Researcher: How does a small protein grip a surface that mixes greasy helical side chains with strands whose backbone needs hydrogen-bond partners? That is the problem posed by a DUF3888 domain-containing protein from the Terrabacteria group.

The target sequence is: MAWSNFAFLFLFTYSTLLAINIRYHHVNEVLSSVTHDHIYHVTTMDLVTYELYFEKPLVRVVVANHFNLNMKRENYEYTITFYTNGVVSEESERSRYFTINLVCPLGFGVTFDKTFAYYVS

The starting minibinder, of 94 residues, is: SLEAELMSQLLATSIRIINLIFALSMVRDNAPYIYMVSNEGGRIVFRPYGADDEDDEEAKEDRRRRAAKARELLPQLQAALAEFASLLEQLAAV

Predicted complex (target, then binder):
Amino acid sequence: MAWSNFAFLFLFTYSTLLAINIRYHHVNEVLSSVTHDHIYHVTTMDLVTYELYFEKPLVRVVVANHFNLNMKRENYEYTITFYTNGVVSEESERSRYFTINLVCPLGFGVTFDKTFAYYVS
Amino acid sequence: SLEAELMSQLLATSIRIINLIFALSMVRDNAPYIYMVSNEGGRIVFRPYGADDEDDEEAKEDRRRRAAKARELLPQLQAALAEFASLLEQLAAV
Repeated sequence: MAWSNFAFLFLFTYSTLLAINIRYHHVNEVLSSVTHDHIYHVTTMDLVTYELYFEKPLVRVVVANHFNLNMKRENYEYTITFYTNGVVSEESERSRYFTINLVCPLGFGVTFDKTFAYYVS
Repeated sequence: SLEAELMSQLLATSIRIINLIFALSMVRDNAPYIYMVSNEGGRIVFRPYGADDEDDEEAKEDRRRRAAKARELLPQLQAALAEFASLLEQLAAV
């Protein structure tokens, strides 16, 4: 019957929207929680200059452990990029600016792709 | 059958519309959350430094990138919505 076709279309569409939305909010919360849970702990003050900085190895470990624990079985990729004077820097163990990019498929061809940035002043 | 074909096309179009809606939502919501970390009286303080800071070069480039993405996606969404409406009209006539 034509009514069953419309019912199926509606239920499929609604279920798809709901599933994607639930996954989006979960993944977004995992990324957002890096700020509240970890950035304080990776920020250090230089005792000579009194300037704040991030320790690159600590950021890498803390972020990796955070995603490993909270992303569970999600198929995700992330990238941490450290900057010096607007250029990607690999020469120092310290950084004053870094970004985290998280990419995660949400199903049905929809992809989460979001970046959080942190800098010290 | 014609009915089955139209239902298949409606399903495919609805998935494309969902993809476009989320992509456009992420253009708006994917402004980088930029946090300034500072020492205030011996305390480490976080201050959100949103995408609307006119002086931040990263924020400026992000705004340009997001505007370009929106210009790309919005016509695609409009076309998909028009196709969906057309398919519904065709199905109703069956």

Modeller: Nothing here is measured; all structures and effects on binding are computed. Each variant is made from the best design so far, the incumbent, and compared with it. Edits are always in the binder.

Researcher: Should Y35->I/V37->Q/S38->Y be avoided?

Modeller: Not necessarily; it is predicted to be neutral, so the start remains the incumbent. All three positions lie in the binder's first strand. Neither design settles convincingly onto the target, leaving no contacts to compare.

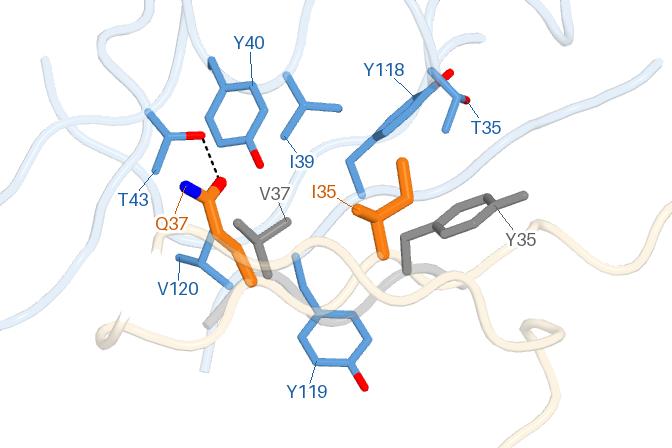
V37->Q and Y35->I near target T35, T43 and Y118, with old side chains gray, new ones orange and target residues blue. Each close-up shows one of several predicted models, with close polar atoms joined by dashes; the text follows the consensus of the predictions, so the two can differ.

Researcher: Tell me if Y35->M alone compromises binding.

Modeller: It doesn't; predicted binding strengthens, and this becomes the incumbent. The binder now has a definite placement, with M35 against target T35 and Y118 and its backbone hydrogen-bonded to that of target A117 and Y119. A flexible side chain may help the strands pair in this setting.

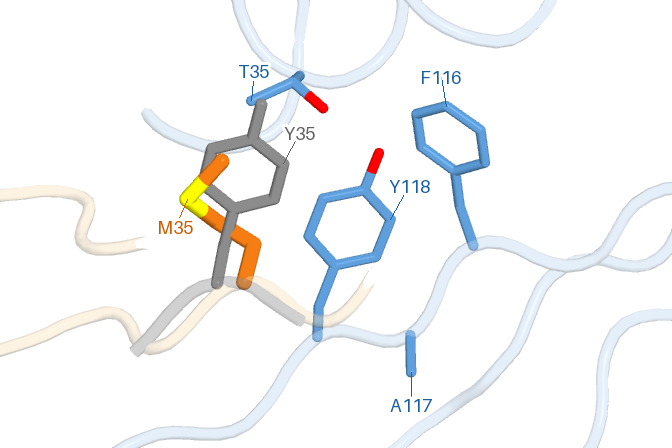
Y35->M beside target T35, F116, A117 and Y118.

Researcher: Does N19->D/L91->E damage the interface?

Modeller: Yes, predicted binding suffers badly, and the placement becomes uncertain. In the incumbent, N19 on the first helix hydrogen-bonds to the backbone of target F108 and V110, while L91 on the second touches target M1. Aspartate cannot donate hydrogen bonds as an amide does, though either new charge could be responsible.

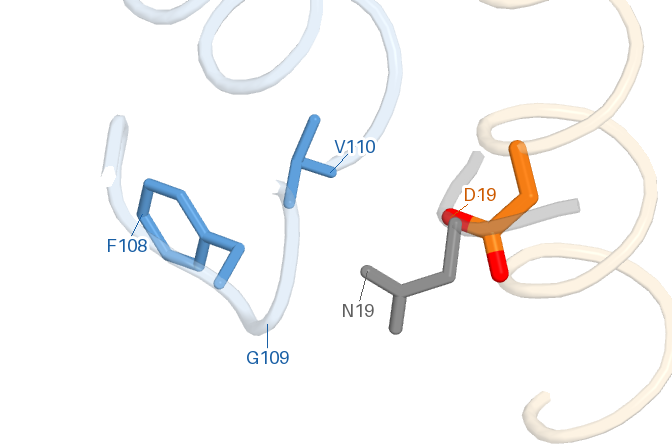
N19->D beside target F108, G109 and V110.

Researcher: Does the L11->V/N19->Q variant bind less or more avidly than the incumbent?

Modeller: Far more avidly, by prediction, and both edits carry forward. In the first helix, L11 meets target F8, L9 and F12, whereas valine meets just F12. Q19 keeps the bond to target F108 but not V110, and binder N30 gains one to the backbone of target D113. A smaller side chain and a longer amide may seat the helix better, but their effects cannot be separated.

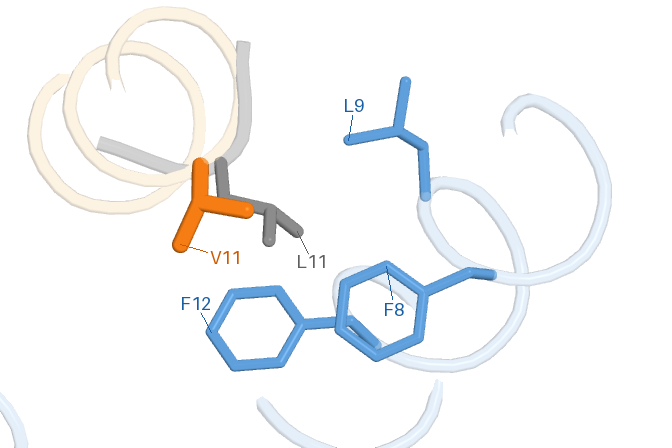
L11->V beside target F8, L9 and F12.

Researcher: Is L10->I/Q19->Y/N39->W a better binder than the incumbent?

Modeller: No, it is predicted to be far poorer, with no reliable bound arrangement. The incumbent rests L10 on target L9 and N39 on target L52. Replacing the Q19 amide with a bulky ring could disrupt its bond to the target loop, although the other edits may contribute.

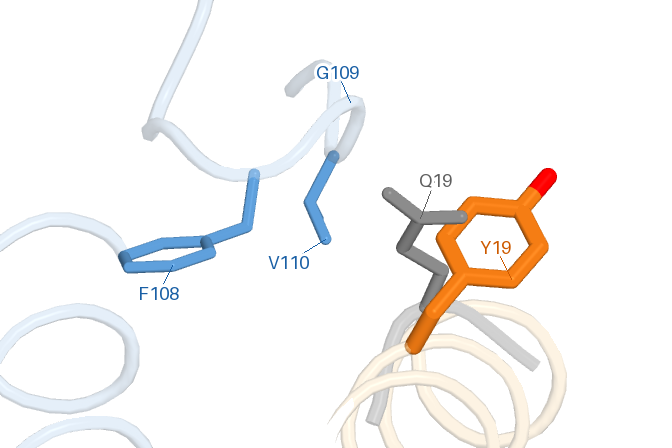
Q19->Y beside target F108, G109 and V110.

Researcher: Identify the impact of M36->F/N39->S/L91->K on binding strength.

Modeller: Predicted strength decreases. F36 keeps methionine's partners, target Y119 and S121, but the short S39 only grazes target M45 and L52. K91 leans on target N5, while binder E3 loses its bond to that residue and binder I15 leaves target F108. A new bond from binder E58 to target Y97 apparently fails to compensate.

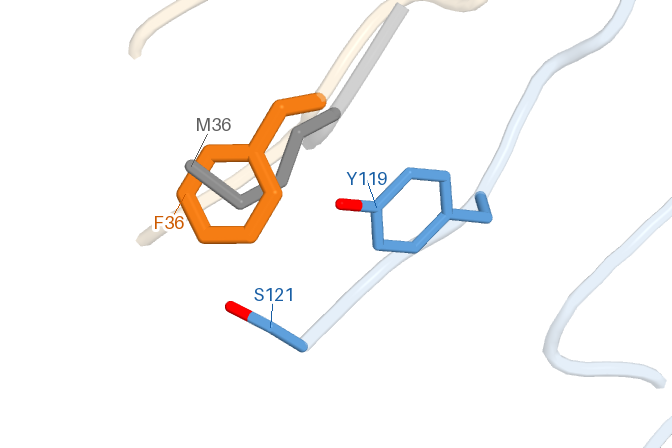
M36->F beside target Y119 and S121.

Researcher: Should S25->I/Y33->H/M35->Y be avoided?

Modeller: No, it boosts modelled binding and becomes the incumbent. I25 brushes target Y24, where serine has no lasting contact. In the binder's loop, H33 adds target K114 to its contact with F116, and the restored Y35 also reaches target F116, with strand pairing intact. Binder F22 gains target Y24, and binder I44 gains target L52. Broader packing may explain the gain, and tyrosine at 35 is evidently acceptable in this company.

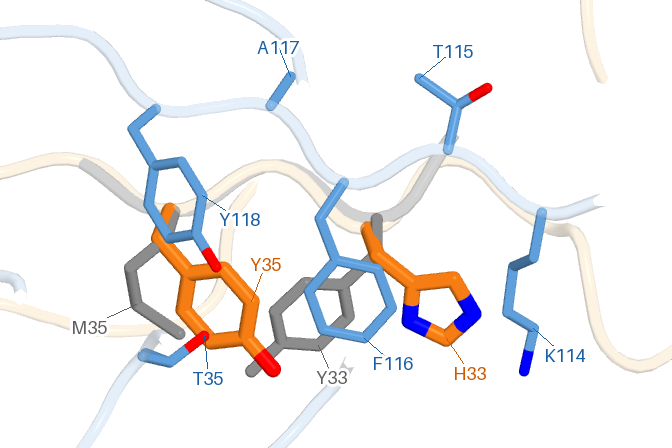
M35->Y and Y33->H beside target T35, K114, F116 and Y118.

Researcher: Tell me if L10->I/F22->K/I34->L compromises binding.

Modeller: Yes, severely in the prediction, which no longer places the binder with confidence. F22, on the first helix, normally lies among target I20, N21, Y24 and V110. A charge in that largely nonpolar patch is a plausible cause, but reshaping L10 against target L9 or I34 against target Y119 may also matter.

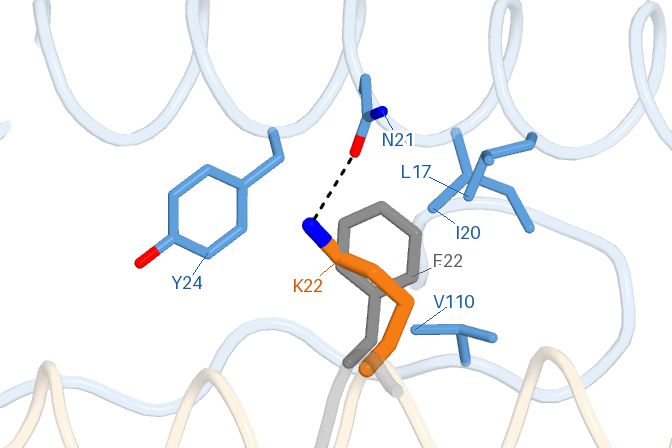
F22->K among target L17, I20, N21, Y24 and V110.

Researcher: Can you tell me whether L88->F/A92->E damages the interface?

Modeller: No, binding is expected to hold, and the incumbent stays. On the second helix, the larger F88 reaches target L9 as well as F6, while E92 gives up alanine's faint contact with target M1 and F6. Gains and losses elsewhere may also cancel.

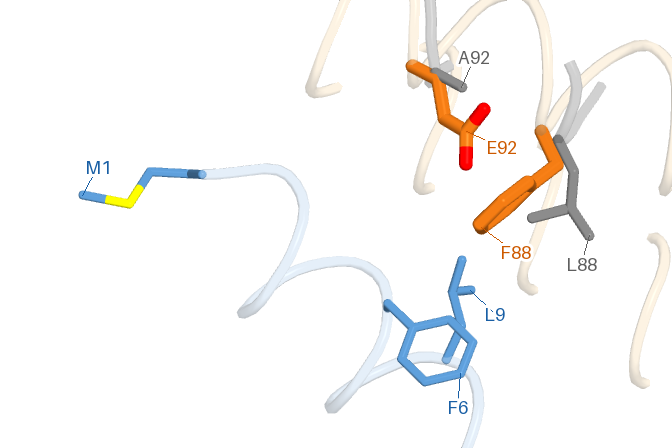
L88->F and A92->E beside target M1, F6 and L9.

Researcher: Does I15->M/L91->R/A92->T bind less or more avidly?

Modeller: Less avidly, as modelled. M15 adds target T16 to isoleucine's partners, target F12 and F108, but R91 gives up leucine's packing against target F6, and T92 makes no stable contact. Binder E3 and F22 also lose target N5 and Y24, respectively. These losses seem to outweigh methionine's reach.

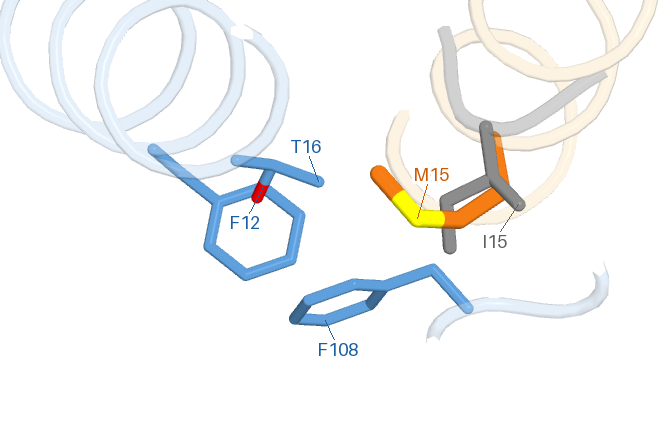
I15->M beside target F12, T16 and F108.

Researcher: Is the N30->D/F46->S version a better binder?

Modeller: No, it is predicted to be on par, so neither edit is kept. D30 loses the bond to the backbone of target D113. In the second strand, F46 lies against target T35 and H36, whereas serine just skims target T35 and I39. Neither original contact appears essential.

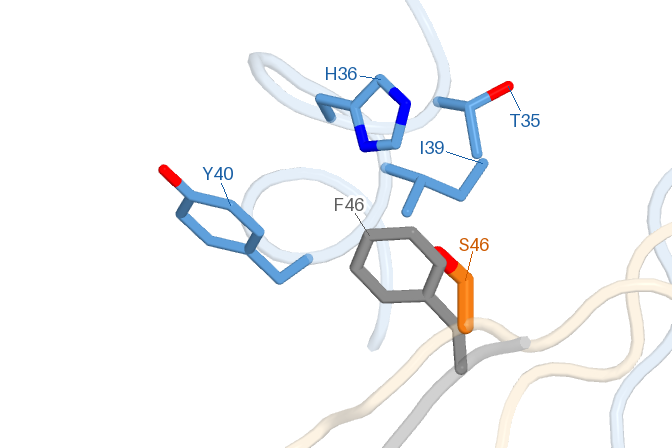
F46->S beside target T35, H36, I39 and Y40.

Researcher: What is the impact of M7->S/I18->H/V37->F?

Modeller: Computed binding strength falls sharply, and no dependable complex forms. In the incumbent, M7 covers target N5, F8 and L9, I18 meets target T16 and L17, and V37 fits against target T43 and F54 within the paired strand. Making two helix contacts polar could weaken packing, and phenylalanine could crowd the strand; no single cause is isolated.

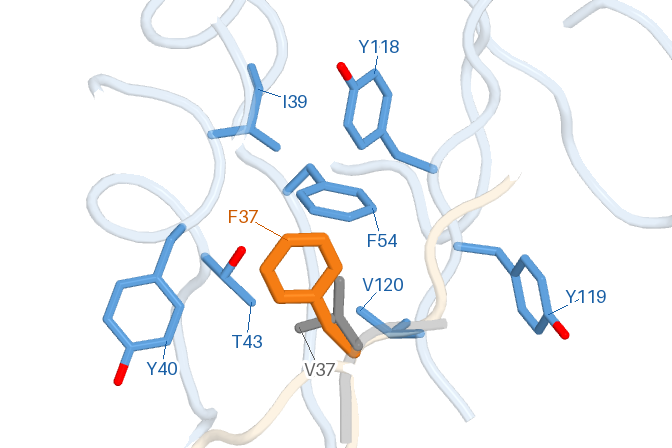
V37->F among target T43, F54, Y119 and V120.

Researcher: Should N39->W/F46->V be avoided?

Modeller: No, it improves predicted binding and takes over as incumbent. W39 spans target M45 and L52, where asparagine reaches only L52. V46 trades target T35 and H36 for I39, and binder I44 loses target L52. The broad indole plausibly suits its nonpolar partners, though the credit belongs to the pair of edits.

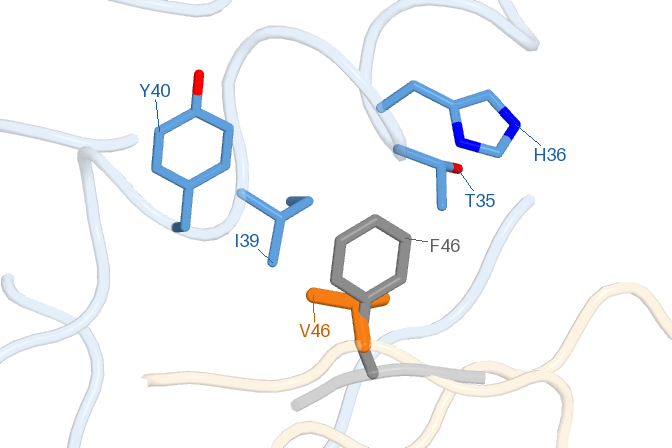
F46->V beside target T35, H36, I39 and Y40.

Researcher: Tell me if S14->A compromises binding.

Modeller: No, modelled binding is intact but no better, so serine stays. This first-helix residue only brushes target F12 and T13, and alanine still skims T13. The hydroxyl seems to contribute little.

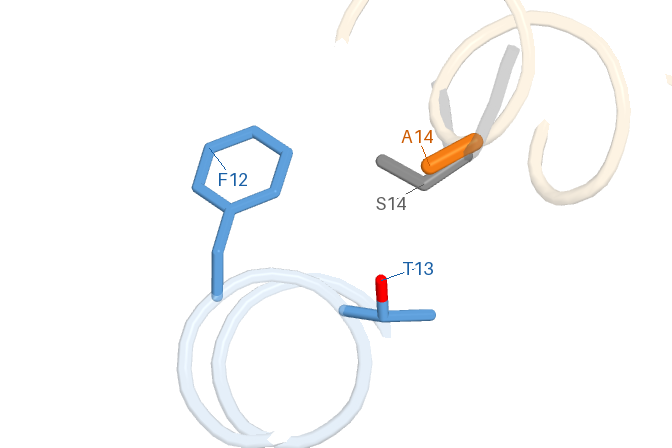
S14->A beside target F12 and T13.

Researcher: Would L10->M/W39->I damage the interface?

Modeller: No, binding likely holds in the model, and the incumbent is unchanged. M10 still meets target L9, and I39 still spans target M45 and L52. Both positions appear to accept another hydrophobic side chain that reaches the same partners.

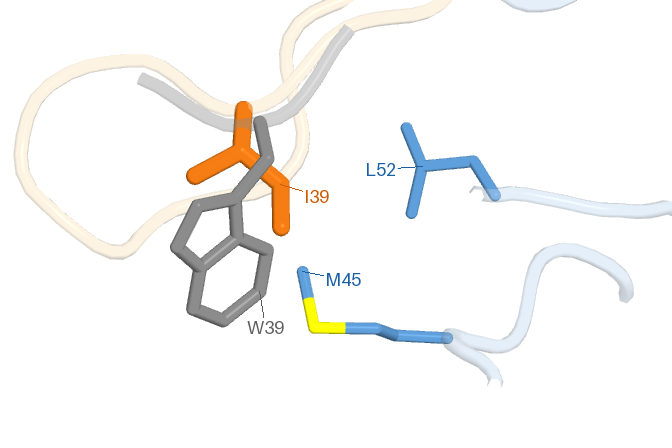
W39->I beside target M45 and L52.

Researcher: Does M26->Q/M36->H bind less or more avidly than the incumbent?

Modeller: About equally, by prediction, so it is not adopted. Q26 stays against target Y24 and hydrogen-bonds to the backbone of target T111 and D113. H36 keeps target Y119 and bonds to S121, but binder V37 loses its backbone bond to that serine. The new polar bonds may only repay the cost of shedding water.

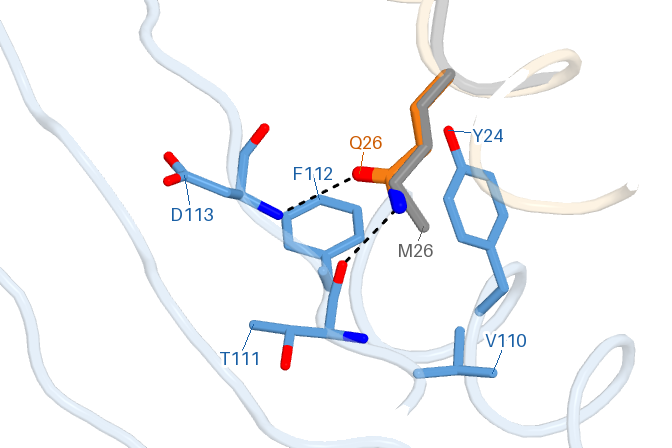
M26->Q beside target Y24, T111 and D113.

Researcher: Is S14->F/L88->Y a better binder than the incumbent?

Modeller: No, it is predicted to be far poorer. F14 presses against target F12 and T13, and Y88 meets target M1 instead of F6. Meanwhile binder E3 loses target N5, and binder M7 loses target N5 and F8. The added bulk may lever the start of the first helix away, though either ring could be responsible.

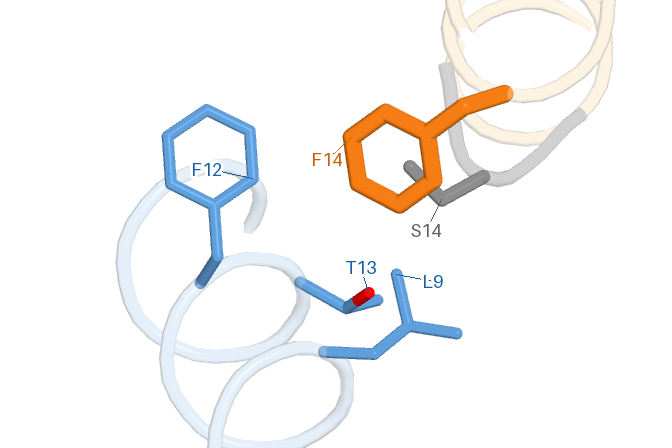
S14->F beside target L9, F12 and T13.

Researcher: Which design ranks best overall?

Modeller: The one carrying L11->V/N19->Q/S25->I/Y33->H/N39->W/F46->V, with position 35 back at tyrosine. It ranks far above the start, and its interface is confidently predicted.

Its sequence is: SLEAELMSQLVATSIRIIQLIFALIMVRDNAPHIYMVSWEGGRIVVRPYGADDEDDEEAKEDRRRRAAKARELLPQLQAALAEFASLLEQLAAV

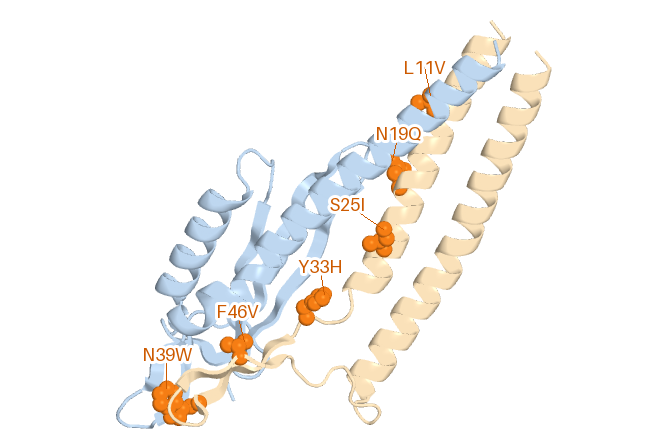
The whole final complex, with the target pale blue, the binder pale orange and side chains that differ from the start as orange spheres.

Researcher: What does this target want from a binder?

Modeller: The predictions favor a hydrophobic helix face working alongside a paired strand. Binder M7, L10, V11, I15, I18 and F22 follow the target helix from N5 to Y24, with L88 covering target F6. Polar groups supplement that face: E3 bonds to target N5, D29 to target Y24, and the Q19 amide to the backbone of target F108.

Binder H33, Y35 and V37 pair through their backbones with target A117, Y119 and S121, while the rings at 33 and 35 cover target F116. Position 39 suits a hydrophobe, tryptophan or isoleucine, that reaches target M45 and L52, and position 46 needs no ring.

The predictions also favor a small residue at 14. They disfavor variants with charge at 19, 22 or 91, polar replacements at 7 and 18, or large rings at 14, 19 or 37, although each warning comes from combined edits. Extra contacts alone are no assurance of better predicted binding, especially when existing ones are lost.